# Reading a minibinder's interface with FlbY, mutant by mutant

The surface this binder covers is a long, mostly helical stretch of FlbY, a flagellar basal-body protein from Micavibrio aeruginosavorus. Nonpolar side chains mingle there with polar and charged ones, and the 89-residue minibinder meets them with two helices. Nothing here is measured: every structure and outcome is a computed prediction.

Target sequence: MSTQSKNFEPAITLPADPARAMQEMMETIDSLRAVYVEENEALNAARTRDFMALQPRKLETTRAYHDGISQMIARKNDFLNVHPDLKSLFRQKQEAFTVVAEENMEALDRMRRSVNRLNERIMAAARKSMERDGVNYGAHGKMKGYQSTAPMTLNESA

Starting binder: MEEKKKKFRSAIERLQKILMKFEEALESPDGGSPHYQSVLIKAIDDLIQLQKDVFELARILQDILDGDDDDDDDDDDDKKKKKKKKKKK

Predicted complex (target, then binder):
């Protein structure tokens, strides 16, 4: 009765030949970088629908990237004999991806801070509403004598 | 190695579910509620953590490409070195 078969299959399976495995992994890196470029454009333009529409593709390609890197790590000795030109190109693609991924982290963090700020304003407004209900006297400090009990009392600020 | 793959896949699956819920709420006429904002913050935090995990893997791979047991670079010999030389007795 197992119904989760899709989560246990690797998103990619690299071929046994090491040079072909590196070529397929470089294609995965290029695809992931392209998704990050599109996402960064959407975030910088504040286009939330485009950002959200990219997420399934981002996650699937990220899974392929992770699974491919994990396979290369497990087979690391296979890659010792790969042609140096291919290793150099692989390194260049990884570095190009890292640049775009760093930009993406900054854009996501900026969005997170904006959402947190809005949430804090909502919570502060709720707190202030509770304070007006119950703390008219205490907010003022030095008060003398009671004065109003009408339902429409106004704040008395110094 | 094998246990980290399962954790990473589970994290991806959870993130896909959260983003699906957020997308449905965004298409709804009453999007923008405070609960909705909270789900979005959690999705963004999970995306940021996922990216940190990816950077860690990329760093490990870079060590593999550099030949992680380098004492000093011994040789760039060369060309056709060749046939195995064995001396028989």
């Amino acid at each position: 009765m197992s119904t989760q078969s899709k989560n246990f299959e690797p998103a990619i399976t690299l071929p046994a030949d090491p040079a072909r495995a590196m070529q397929e992994m470089m294609e995965t890196i290029d695809s992931l970088r392209a998704v990050y470029v599109e996402e960064n454009e959407a975030l910088n333009a504040a286009r939330t629908r485009d950002f959200m529409a990219l997420q399934p593709r981002k996650l699937e390609t990220t899974r392929a990237y992770h699974d491919g890197i994990s396979q290369m790590i497990a087979r690391k000795n296979d890659f010792l004999n790969v042609h140096p030109d291919l290793k150099s190109l692989f390194r260049q693609k990884q570095e190009a991806f890292t640049v775009v991924a760093e930009e993406n982290m900054e854009a996501l963090d900026r969005m997170r801070r904006s959402v947190n700020r809005l949430n804090e304003r909502i919570m502060a407004a709720a707190r202030k509403s509770m304070e007006r209900d119950g703390v008219n006297y205490g907010a003022h400090g030095k008060m003398k004598g009671y004065q109003s009990t009408a339902p429409m009392t106004l704040n008395e600020s110094a | 190695m094998e246990e980290k793959k399962k954790k990473f896949r589970s994290a991806i699956e959870r993130l896909q579910k959260i983003l699906m819920k957020f997308e449905e709420a965004l298409e709804s006429p009453d999007g923008g509620s405070p609960h909705y904002q909270s789900v979005l913050i959690k999705a963004i935090d999970d995306l940021i953590q996922l990216q940190k995990d990816v950077f860690e893997l990329a760093r490990i791979l870079q060590d593999i490409l550099d030949g992680d047991d380098d004492d000093d670079d011994d040789d760039d010999d060369d060309k056709k070195k060749k046939k195995k030389k064995k001396k028989k007795k």

Mutations always refer to the binder. Each mutant is made from, and compared with, the current lead, meaning the best design so far.

## 1. L15E/L40N

Q: Is L15E/L40N predicted to bind more or less avidly than the starting design?

A: Less avidly. In the binder's first helix, E15 still touches target L59, as leucine does. In the second, L40 rests against target M111 and V115, whereas N40 only grazes V115. Both mutations put polar groups against nonpolar surface, so either could be responsible.

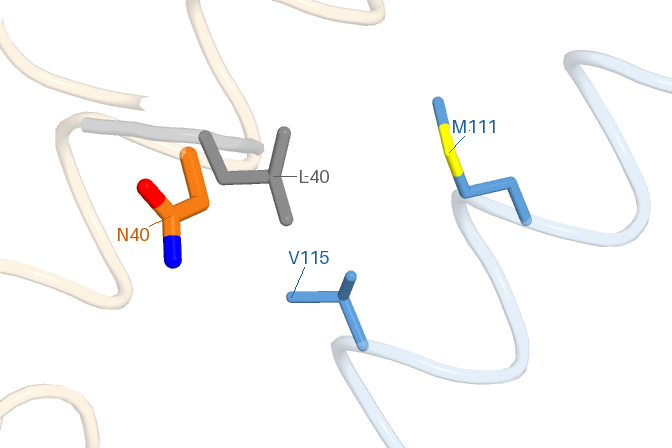
L40N beside target M111 and V115, with the old side chain gray, the new one orange and target residues blue. These views use one predicted model apiece and draw its polar contacts as dashes; only those that persist from model to model count as bonds in the text.

## 2. I41T/L47H

Q: Is I41T/L47H modelled as a stronger binder than the current lead?

A: No, weaker. Binder I41 lies against target V115 and N116, but the smaller threonine hardly reaches V115. H47 keeps leucine's contact with target F51, adds K58 and L108, and hydrogen-bonds to Q55. These gains may not repay burying a polar ring or shrinking position 41.

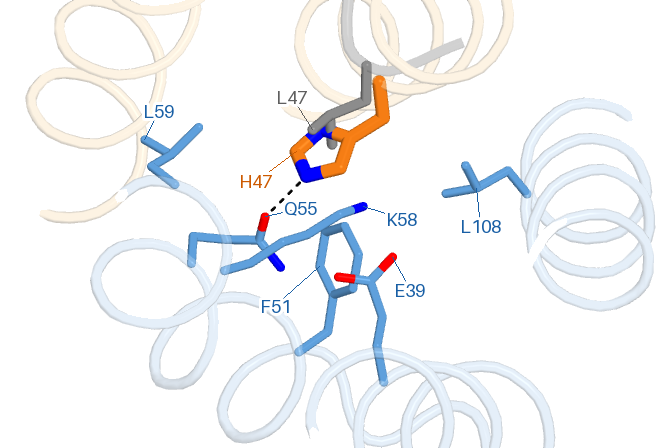
L47H with target F51, Q55, K58 and L108.

## 3. L15V/E27H

Q: Does L15V/E27H compromise predicted recognition of the target?

A: No, recognition is essentially unaffected. Binder V15 preserves the contact with target L59, suggesting that a smaller nonpolar residue suffices. E27 only brushes target R49, so little is lost when H27 finds no lasting partner. The starting design remains the lead.

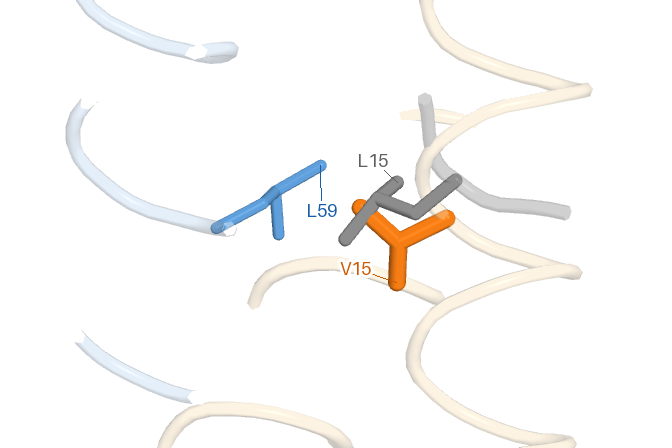
L15V beside target L59.

## 4. Q62F

Q: Should we expect Q62F to bind more or less avidly than the current lead?

A: More avidly. Late in the binder's second helix, Q62 scarcely reaches target R91, while F62 settles against F90, R91 and Q94. The ring probably helps by covering both an aromatic neighbor and the carbon-rich stems of polar side chains. Q62F is carried forward.

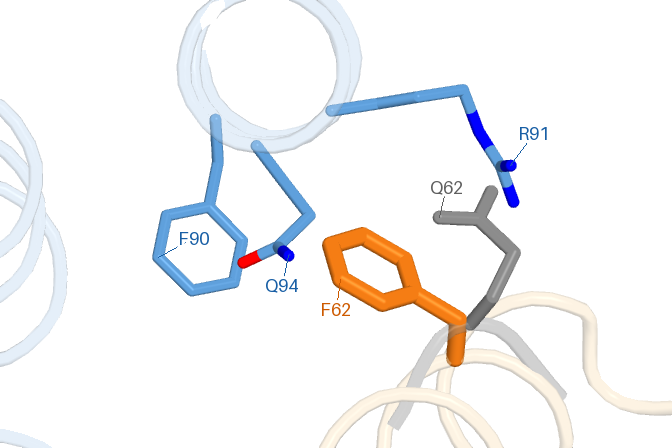
Q62F with target F90, R91 and Q94.

## 5. Q16D/G32N

Q: Is Q16D/G32N predicted to be a stronger binder than the current lead?

A: No, about equivalent. Binder position 16 skims target L59 as either residue. In the binder's loop, G32 has a faint contact with target I122, and N32 has no steady one. Both positions seem peripheral, and the lead stays.

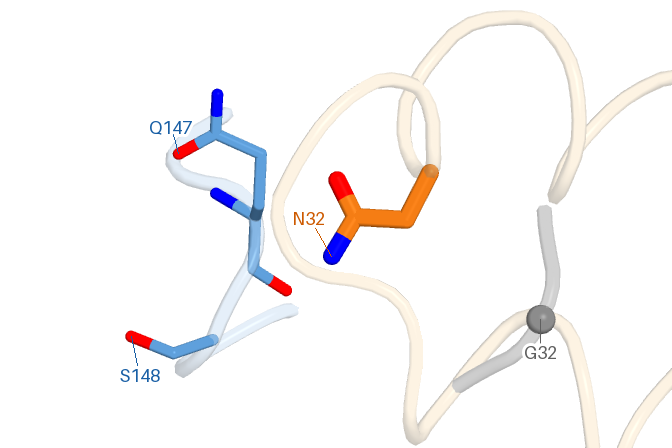
G32N with target Q147 and S148, the old binder laid onto the new pose.

## 6. L15G/L40N

Q: Does L15G/L40N compromise recognition in the model?

A: Yes, severely. In the lead, binder L15 and L40 meet target L59 and V115, respectively; the mutant cannot be placed reliably, so its contacts are unknown. Glycine removes a side chain and tends to destabilize helices, which may compound any cost of N40.

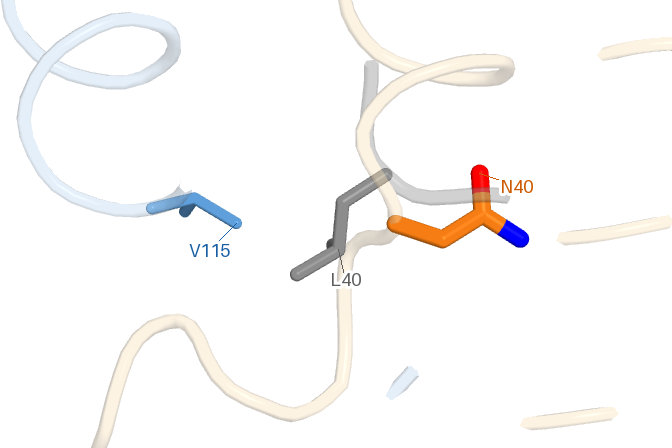
L40N with target V115.

## 7. D45K/Q51N

Q: Is D45K/Q51N computed to bind more or less avidly than the current lead?

A: About equally avidly. Binder D45 forms a salt bridge with target R112, which K45 merely grazes. N51 retains glutamine's contacts with target Y36 and M105 and its hydrogen bond to N104, adding a bond to Y36. The salt bridge looks dispensable, unless other changes offset its loss. Neither mutation is kept.

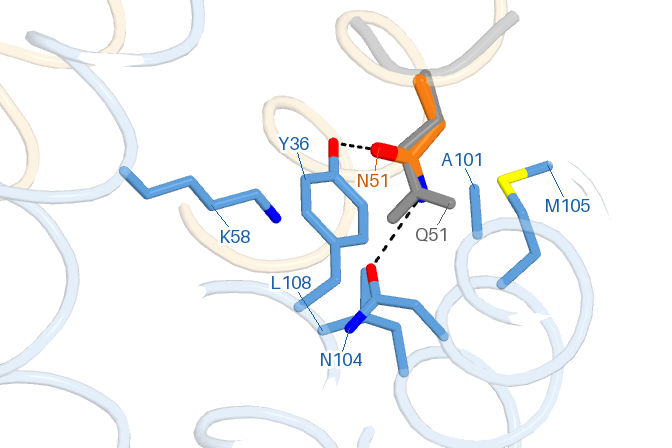
Q51N with target Y36, N104 and M105.

## 8. Q16H/S33T

Q: Is Q16H/S33T expected to be a stronger binder than the current lead?

A: No, roughly equivalent. Binder H16 sits more fully against target L59 than glutamine does, while position 33 stays clear of the target. With aspartate also tolerated, position 16 appears undemanding. The lead is unchanged.

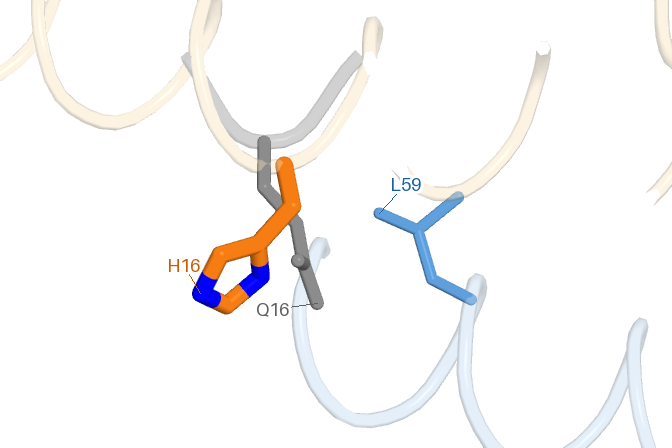
Q16H beside target L59.

## 9. I12Y

Q: Does I12Y compromise predicted recognition?

A: No, recognition is much the same. Binder I12 touches target L59; tyrosine also reaches target F8 and R63 and hydrogen-bonds to E60. Meanwhile, binder L57 loses target I69 and I73, which may cancel the gain. The mutation is not kept.

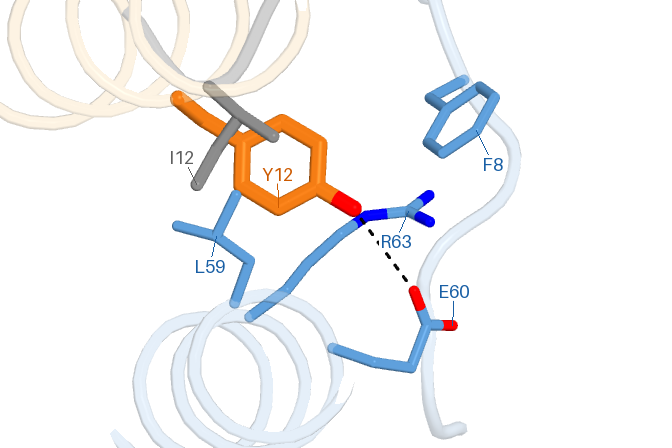
I12Y with target F8, L59, E60 and R63.

## 10. I44Q/Q51L

Q: Does the model have I44Q/Q51L binding more or less avidly than the current lead?

A: Less avidly. Binder I44 nestles among target L108, M111 and R112, but Q44 retains only L108. L51 touches target Y36 and F97, giving up M105 and the hydrogen bond to N104, and the binder shifts. Either a polar residue on a greasy patch or the lost bond could explain the decline.

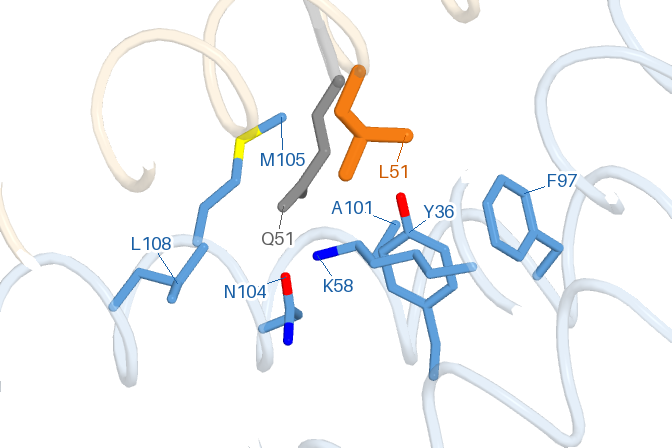
Q51L with target Y36, F97, N104 and M105.

## 11. L19I/F22Y

Q: Is L19I/F22Y predicted to be a stronger binder than the current lead?

A: Yes, stronger. In the binder's first helix, I19 keeps leucine's contact with target Q55 but releases M52, while Y22 rests on M52 as phenylalanine does. These local contacts do not explain the gain. Better seating nearby might, since binder L40 gains target T48 and M52, and binder L47 gains F51. Both mutations are carried forward.

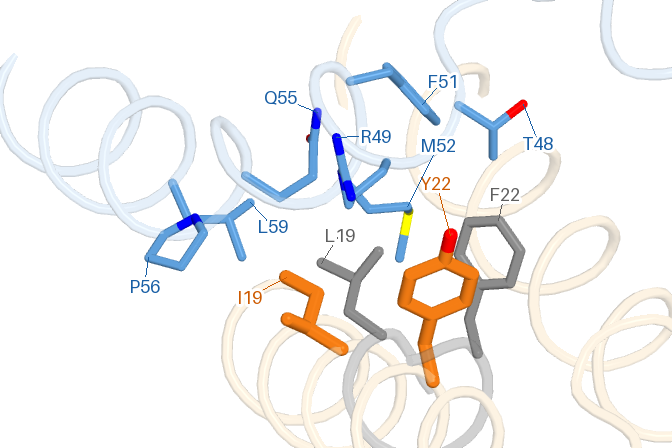
L19I and F22Y with target T48, F51, M52 and Q55.

## 12. I64V

Q: Does I64V compromise recognition in the model?

A: No, recognition is practically unaffected. Binder I64 touches target I73 and K76, and the shorter valine keeps only K76. This end of the second helix seems to tolerate a little trimming, but the lead retains isoleucine.

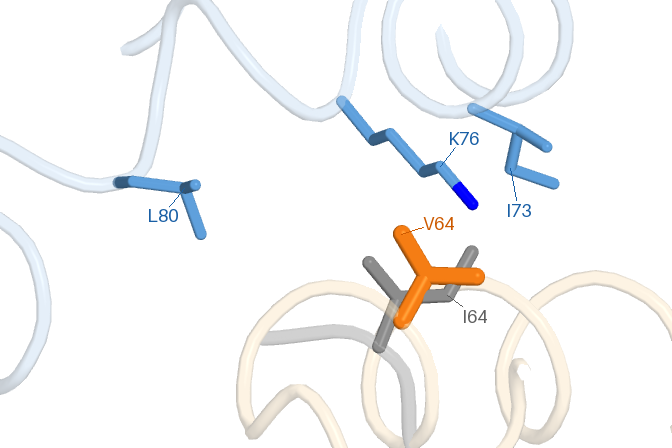
I64V with target I73 and K76.

## 13. F8E

Q: Is F8E expected to bind more or less avidly than the current lead?

A: Far less avidly. Early in the binder's first helix, F8 lies across target T62 and H66, whereas glutamate only brushes H66. This lone mutation suggests that the ring is an anchor, covering surface that a flexible, charged side chain cannot.

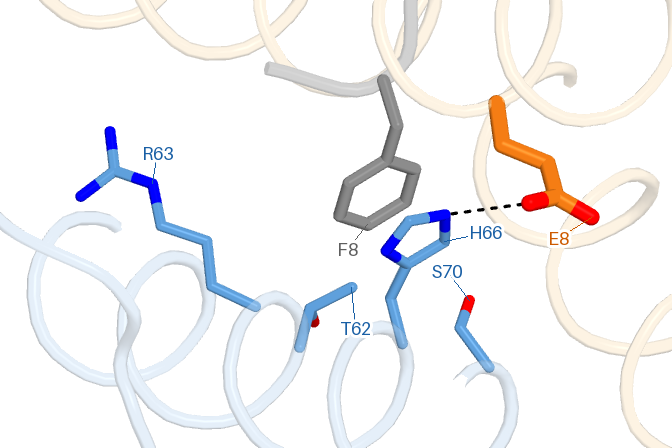
F8E with target T62, R63 and H66.

## 14. L26V/Q37R

Q: Is L26V/Q37R modelled as a stronger binder than the current lead?

A: Yes, stronger. Binder position 26 has no lasting target contact before or after. Near the start of the second helix, Q37 touches target V115 and L118; R37 keeps V115 and hydrogen-bonds to N119. Arginine's long stem and polar tip plausibly suit this mixed surface, though its effect is not isolated. Both mutations join the lead.

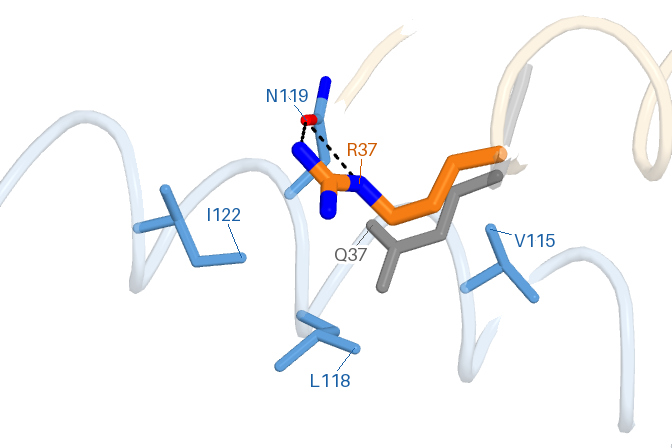
Q37R with target V115, L118 and N119.

## 15. I12V/I48E

Q: Does I12V/I48E compromise predicted recognition?

A: No, recognition holds about level. Binder V12 retains only a trace of isoleucine's contact with target L59. E48 keeps the contacts with target M105 and L108 and forms a salt bridge with R112, but approaches the like-charged D109. Attraction and repulsion may balance, and the lead stays.

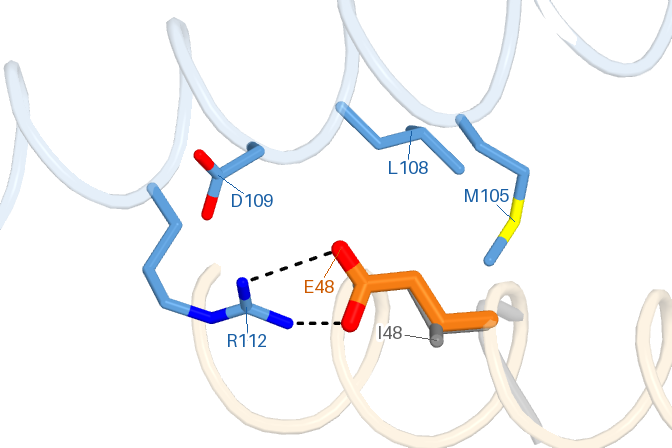
I48E with target M105, L108, D109 and R112.

## 16. L47N/I48E

Q: Is L47N/I48E computed to bind more or less avidly than the current lead?

A: Far less avidly. Binder N47 still meets target F51, K58 and L108 and adds hydrogen bonds to Q55 and K58. E48 again sits between target D109 and R112. Since I48E is tolerated in mutant 15, L47N is the likelier cause: its new bonds may not repay stripping water from an amide.

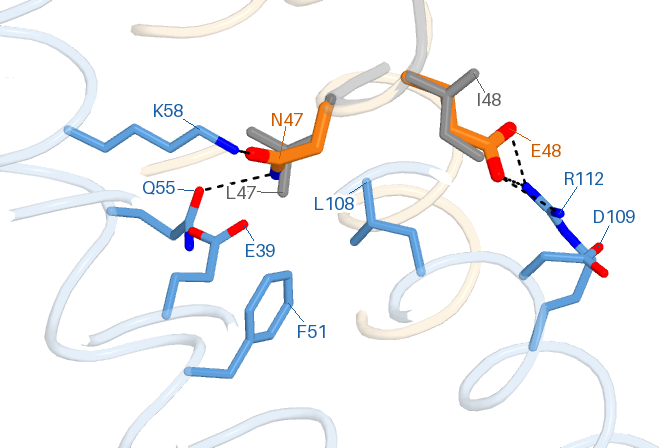
L47N and I48E with target F51, Q55, K58, L108, D109 and R112.

## 17. L47N/Q51N

Q: Is L47N/Q51N predicted to be a stronger binder than the current lead?

A: No, far weaker. Binder N47 stays against target F51 and L108 and again bonds to Q55 and K58. N51 keeps its bond to target Y36 and adds one to N104. The binder shifts, and its F62 loses target F90. Since Q51N is tolerated in mutant 7, suspicion again falls on losing the nonpolar leucine.

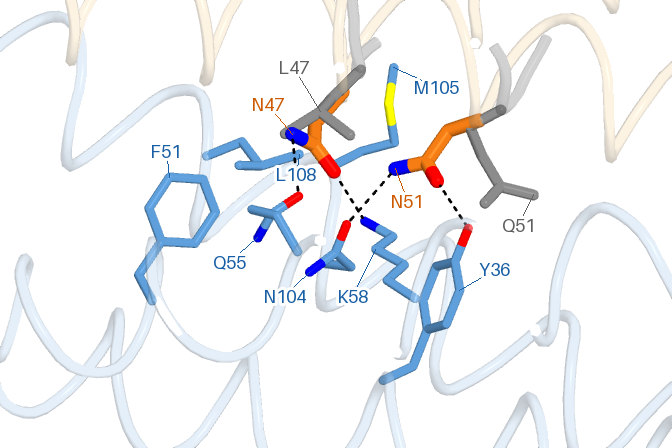
L47N and Q51N with target Y36, F51, Q55, K58, N104 and L108.

## The resulting design

The best design is mutant 14, which carries L19I/F22Y/L26V/Q37R/Q62F. It is predicted to bind far better than the start, with a confidently modelled interface.

Final binder: MEEKKKKFRSAIERLQKIIMKYEEAVESPDGGSPHYRSVLIKAIDDLIQLQKDVFELARILFDILDGDDDDDDDDDDDKKKKKKKKKKK

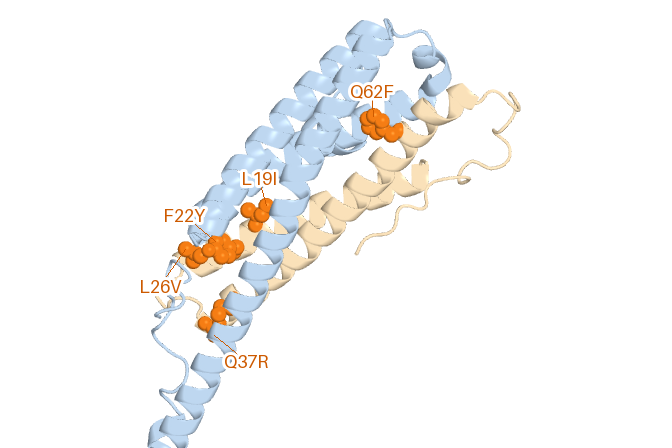
The final complex, with the target pale blue, the binder pale orange and the side chains that differ from the start as orange spheres.

## What FlbY wants from a binder

The predictions favor an aromatic ring at binder position 8, over target T62 and H66, and another at 62, against target F90, R91 and Q94. Single mutations support both choices.

Between them, the predictions favor nonpolar side chains, especially binder L47 beside target F51 and L108. Binder L15, L40, I41 and I44 also look worth keeping, although that evidence comes from paired mutations, and valine is tolerated at 15. The binder's I19/Y22 pair is favored near target Q55 and M52. Binder L57 and L61 line the patch around target I69 and I73 but are untested.

Polar groups appear to suit binder position 51, where an amide can reach target Y36 or N104, and position 37, where arginine, introduced alongside V26, reaches target N119. Binder positions 12, 16, 45, 48 and 64 show some latitude.

The predictions argue against glutamate at binder position 8, glycine at 15 together with asparagine at 40, and polar replacements in the nonpolar center. Extra hydrogen bonds are a poor guide on their own: every mutant that adds them at position 47 is predicted to bind more weakly.